Researcher: The target is a DUF3471 domain-containing protein from a Gammaproteobacteria bacterium, possibly just one domain of it: MQALVLMCAAGVGSAAMADDVDDPAALYEYFHGRYTLIGKTLDSAQTFFGTVVLVARDDHLEVRRDVGGESLVGTGHVEHVLGPDQAPVLRVRFTRDHERLEATYLWMSDLDNYARLTGYFYRAGEHTDSPGMEALFIEHAPTPGAAAQRR

The starting design is a 91-residue minibinder: MEEELFELIENDPDPEEVAKLVEKAVKKGKSSFFSDDFEDDRYEKLYKSPLFDPAIELLIAVAAYLKANGKSPKEIEKAIKNIIIWFLRLQ

The predicted pose of the binder on its target:
């Protein structure tokens, strides 16, 4: 229960993004993109690589996670965790068959070469001995000279 | 210890050795290597957290990935700092 209790009690301050939490459409646009996923699997020390695609919508993210030939599709919402700071987090939920999977991410506002999102991955409503841990590095695919408008 | 981290990363970092020094640095407490924004009590909450050992495992995987993909020592250092900063914020 320690890992599950910690995941439930994870409160983190992110003062840079606090005023955007009530109207998070700009945050979803910031998250939008394709990411290299580097992670540690649930309940083991095994590590893996994969891909996460986040697609911005007005009031949520559409999420696709591809690891080892397995695809998970889910949704993401900016939420507040319980705790002294009531920090905003990105919560992503997947359903696979009858298993509910959940991830909780924090983000940095920097656009450079470090992980834009970092967080942990776990089974919602079931025991997880050790959570998965994930770092998402945004993949930039710029066209040279293209400062083109995006809508 | 901070000097050891800077030197190790700049001189062909072994991800597991880097992780050992990072673990020691977190247990020592407040450090300019990570951030000036957190005090000793936040570091204590982190290393006592069930997330700490998993976070160190993630750090090893990230460092190994970045090294294998030819990222500079500065890029690896930044990723390591940011992983720890993010988990300090979770506390």

Where does it sit?

Modeller: Its fourth and fifth helices lie across the target's strands and neighbouring loops, on a largely nonpolar surface that includes I38, F49, L106, Y120, M133 and F137. All structures and outcomes here are computed, with no experimental test behind them. Each variant is compared with the working design, the best one so far.

Researcher: Is binding worse or better with E57D/A79Q?

Modeller: Worse, by prediction. On the fourth helix, the shorter D57 still lies against target K40 and A45. On the fifth, Q79 presses on target F137, which alanine only grazed, while binder L66 loses that ring and binder K78 loses its salt bridge to target D110. Glutamine may crowd a nonpolar spot, but either replacement could be responsible.

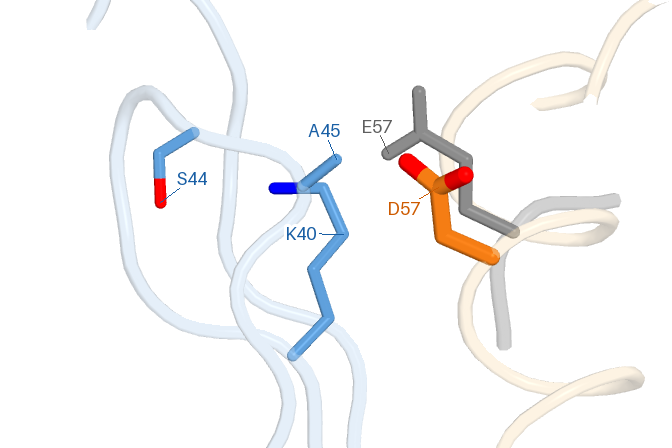
E57D near target K40, S44 and A45, with the old side chain gray, the new one orange and target residues blue. Throughout, dashed lines are the polar contacts of just the one model drawn; the text goes by what most predictions agree on, which may be fewer bonds.

Researcher: Does binding survive R42H/P50V intact?

Modeller: No, it is predicted to weaken greatly, and the binder shifts. R42, on the third helix, brushes target D85, whereas histidine makes no lasting contact. Neither does loop position 50, before or after. Proline may help shape that loop, but the contacts say little about the cause.

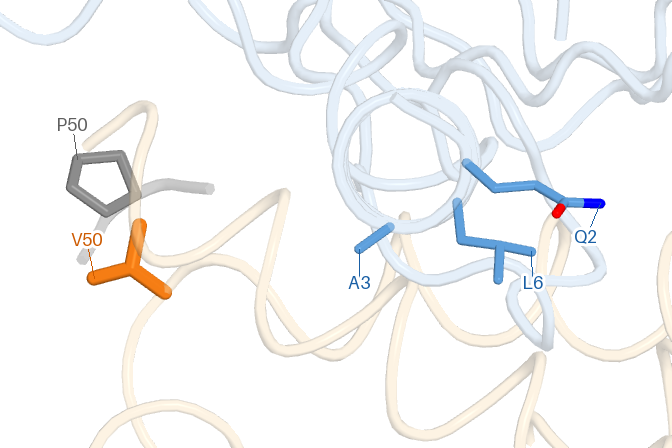
P50V with target Q2, A3 and L6.

Researcher: Could R42H/L58R/W86D cost the binder some of its grip?

Modeller: Yes, the modelled grip loosens drastically, leaving no reliable bound arrangement. Binder L58 had rested on target M133, E134 and A135, and binder W86 on a patch including L106, W107 and M108. Burying charges there is probably costly, though R42H is also present.

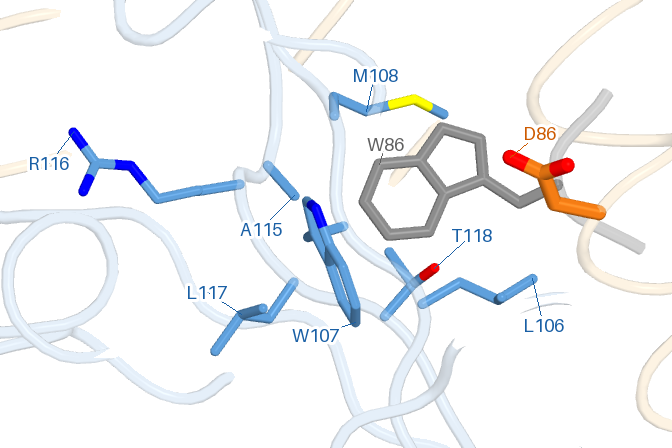
W86D with target L106, W107, M108 and A115 through T118.

Researcher: Does K78N leave affinity intact?

Modeller: Yes, predicted affinity is about the same. This fifth-helix lysine pairs with target D110 and leans on Y114, and asparagine gives up both. They seem dispensable, perhaps because water competes well for such a charge pair. K78 stays.

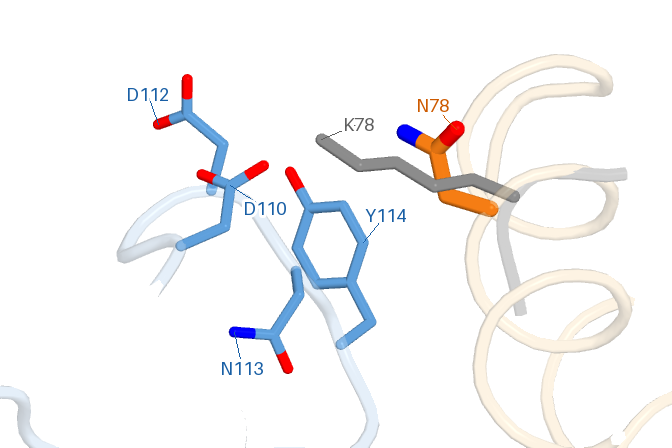
K78N with target D110, D112, N113 and Y114.

Researcher: What happens to binding with S49I/A61L?

Modeller: It is expected to deteriorate sharply. Loop position 49 stays off the target. On the fourth helix, A61 sits against target T47, and leucine also reaches I38 and F49. But the binder moves, and its P54 and E57 lose their partners. Leucine may be too bulky here, although S49I could contribute.

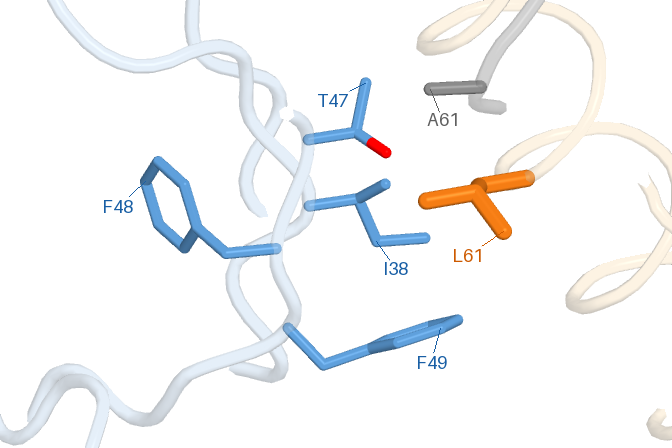
A61L with target I38, T47, F48 and F49.

Researcher: Is binding worse or better with R42H/Q91H?

Modeller: Far worse, in the prediction. The binder's last residue goes from no stable contact to grazing target Y120, while position 42 loses its light touch on target D85. The binder shifts and its K78 salt bridge opens. These small contact changes hardly explain so large a drop.

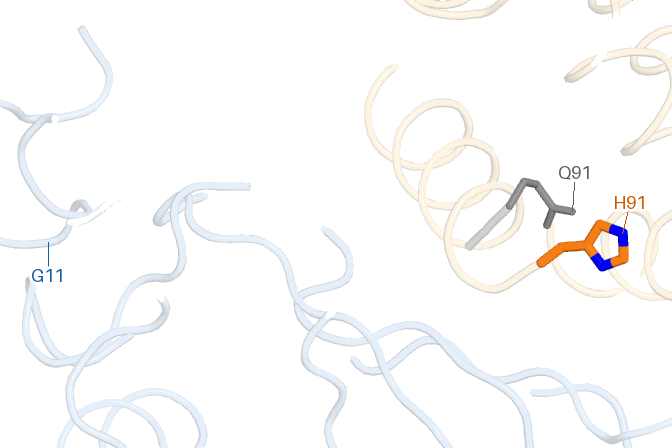
Q91H with target G11.

Researcher: Does binding survive L51I/Y65F/N82I intact?

Modeller: No, computed binding weakens. On the fourth helix, I51 keeps target Y120, P131 and M133, and F65 keeps T36, I38 and F49 without its hydroxyl. On the fifth, position 82 leaves target M108 and only skims N113 and A115. Greater hydrophobicity does not assure a better fit, though no single replacement can be blamed.

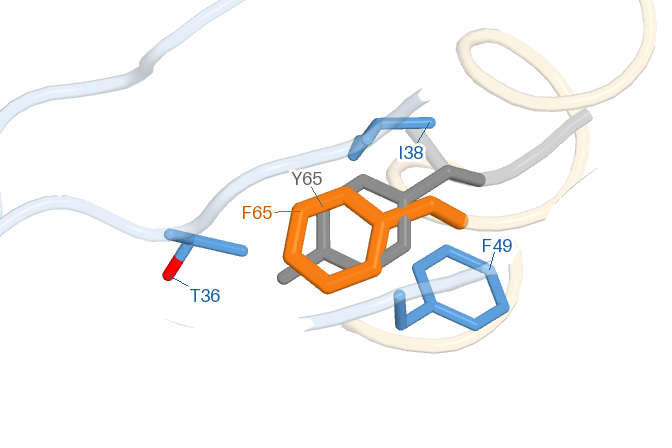
Y65F with target T36, I38 and F49.

Researcher: Could R42Q/Q91N cost the binder some grip?

Modeller: Yes, the predicted grip loosens. Q42 lets go of target D85, N91 just reaches Y120, and the binder shifts, pulling its E57 off target K40 and A45. Every variant lacking R42 has fared worse, so its charge may matter, but it is never replaced alone.

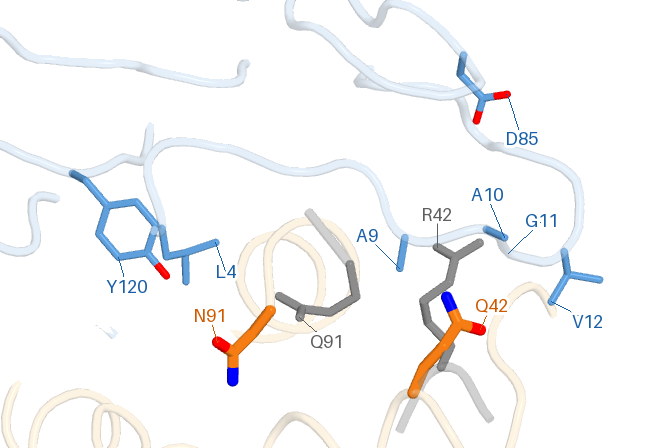
R42Q/Q91N with target L4, A9 through V12, D85 and Y120.

Researcher: Does L58V leave affinity intact?

Modeller: No, predicted affinity drops. Binder position 58 trades target M133, E134 and A135 for G39 and K40, and the binder shifts. Valine is nonpolar too, but apparently too short to fill leucine's place.

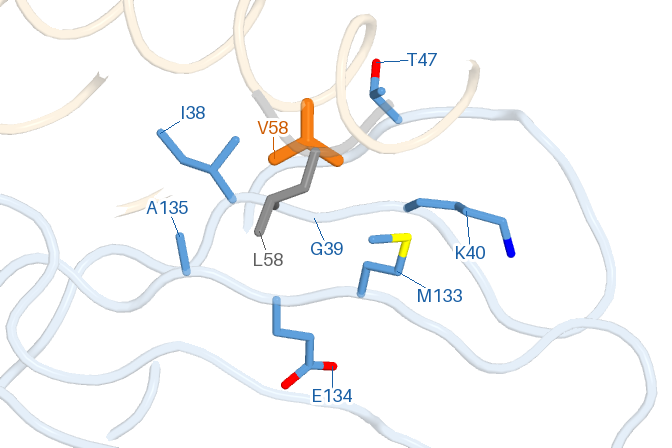
L58V with target I38, G39, K40, T47 and M133 through A135.

Researcher: What happens to binding with L66F?

Modeller: It is expected to improve. This fourth-helix leucine touches target F137, and phenylalanine keeps that contact while adding I38. The broader ring plausibly covers the nonpolar patch better, even as the binder's K78 salt bridge disappears. L66F enters the working design.

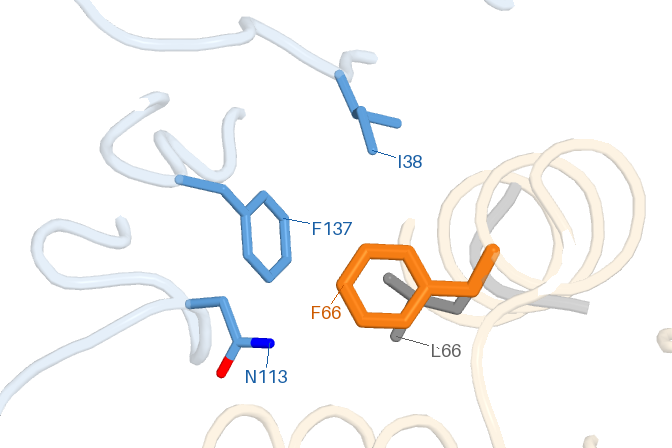
L66F with target I38, N113 and F137.

Researcher: Is binding worse or better with K78R/W86T?

Modeller: Better, by prediction. R78 keeps target Y114 and forms a salt bridge with D112. T86 retains target L106 and T118 but releases W107 and M108. Binder I83 now reaches target T118, and binder E57 pairs with K40. The smaller threonine may let the helix settle, though the credit cannot be divided. Both are carried forward.

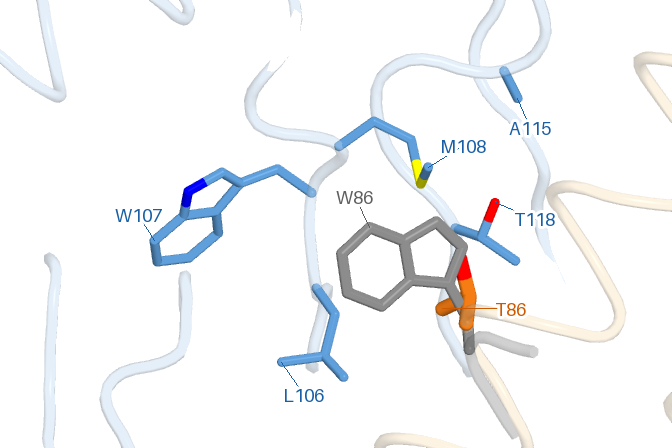
W86T with target L106, W107, M108, A115 and T118.

Researcher: Does binding survive E57W/A61N/T86Y intact?

Modeller: No, modelled binding weakens severely. W57 cannot keep the salt bridge to target K40. N61 hydrogen-bonds to the target backbone at G39 and F48, and Y86 does so at M108, A115 and R116. Yet the binder shifts and its R78 loses target D112. All these side chains grow, so the new bonds may come at the expense of overall fit.

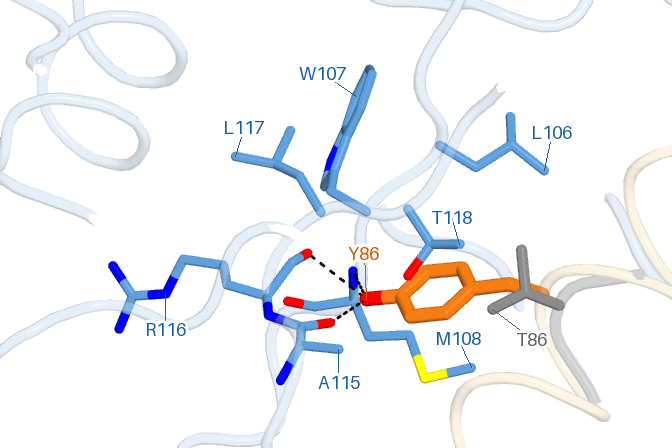
T86Y with target L106, W107, M108 and A115 through T118.

Researcher: Could P54G/R78K/L90F cost the binder some grip?

Modeller: No, the predicted grip tightens. Near the end of the fifth helix, L90 touches target L106 and Y120, and phenylalanine extends this to target L82, T104, Y105 and G119. The restored K78 pairs with target D110. On the fourth helix, G54 only brushes target K40 and M133, where proline sat against them and P131. The ring's wider coverage is an appealing explanation, but it is not isolated. All three join the working design.

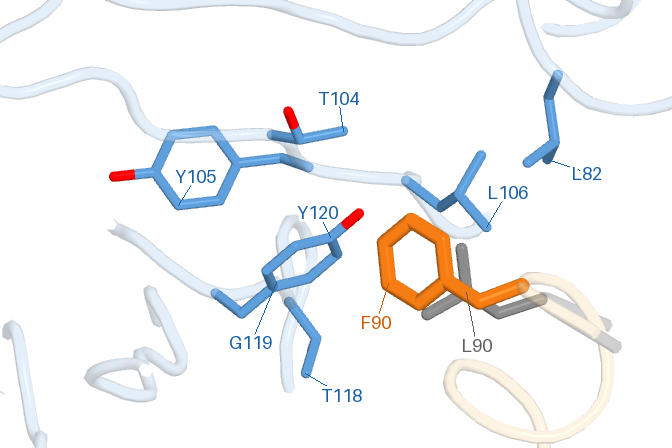
L90F with target L82, T104 through L106 and T118 through Y120.

Researcher: Does Y65R leave affinity intact?

Modeller: Yes, computed affinity is roughly unchanged. Arginine loses target T36 but stays on I38 and F49, presumably using its hydrocarbon stem in place of the ring. Binder F66, E75 and N82 also lose contacts with target Y114, at no clear net cost. Y65 stays.

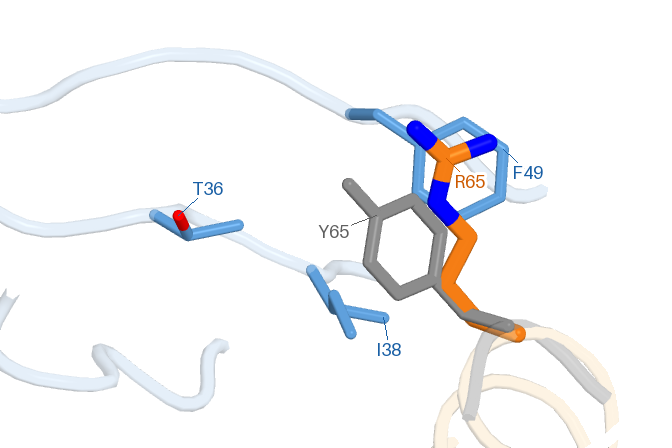
Y65R with target T36, I38 and F49.

Researcher: What happens to binding with F66M/F87D?

Modeller: It is expected to deteriorate drastically, with no dependable placement of the binder. F66 had lain against target Y114 and F137, and fifth-helix F87 against T118, G119 and M133. Methionine is still nonpolar, so I suspect mainly the aspartate's charge, though both rings go together.

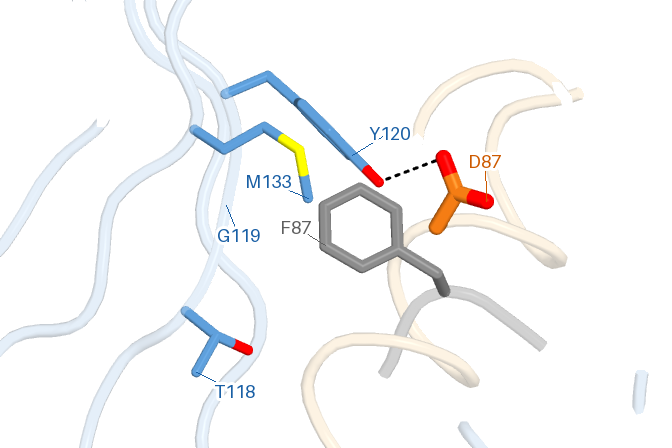
F87D with target T118, G119, Y120 and M133.

Researcher: Is binding worse or better with L58M/K78A/F90Y?

Modeller: Far worse, by prediction. M58 keeps leucine's partners and adds target G39. A78 loses target D110 and D112, and binder N82 comes away from M108 and Y114. Y90 hydrogen-bonds to the target backbone at T104, L106 and T118, but keeps only L106 and Y120 of phenylalanine's packing partners. A hydroxyl may suit that spot poorly, although the other replacements could share the blame.

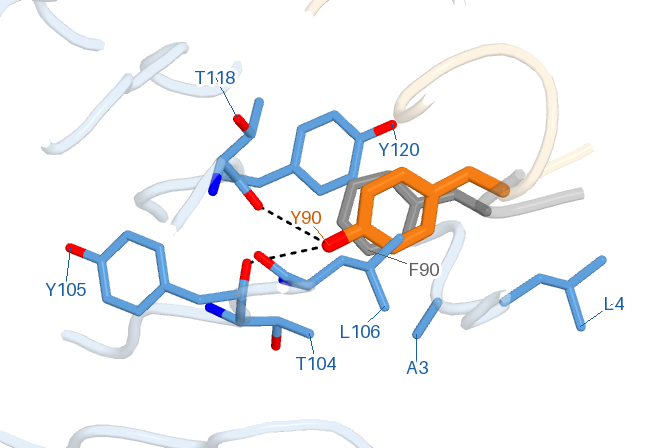
F90Y with target A3, L4, T104 through L106, T118 and Y120.

Researcher: Which design is best overall?

Modeller: The one carrying P54G/L66F/W86T/L90F, with lysine back at 78. It is predicted to bind far better than the start, with a confidently modelled interface: MEEELFELIENDPDPEEVAKLVEKAVKKGKSSFFSDDFEDDRYEKLYKSPLFDGAIELLIAVAAYFKANGKSPKEIEKAIKNIIITFLRFQ

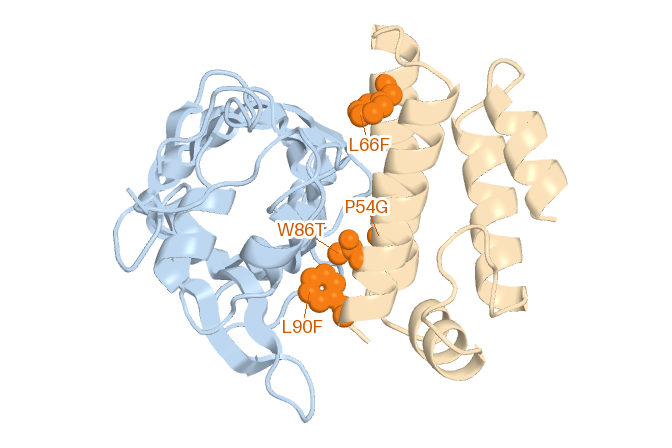
The final complex, with the target pale blue, the binder pale orange and side chains that differ from the start as orange spheres.

Researcher: What does this target want from a binder?

Modeller: The predictions favor well-fitted nonpolar side chains on both helices: leucine at binder 58 against target M133 through A135, and phenylalanine at 66 against F137, at 87 against T118 and M133, and at 90 between L106 and Y120. Only the preferences at 58 and 66 rest on single replacements. Binder L51 also covers target Y120 and M133, and V62 covers I38 and F137.

Small residues appear to suit binder 61 and 86, with alanine on target T47 and threonine on L106 and T118. Position 65 accepts tyrosine or arginine, and the salt bridge from 78 looks optional. On weaker evidence, the predictions favor keeping the binder's R42 and avoiding charges at 58, 86 and 87, bulk at 61 and a hydroxyl at 90. Extra contacts or hydrogen bonds that displace the binder bring no predicted gain.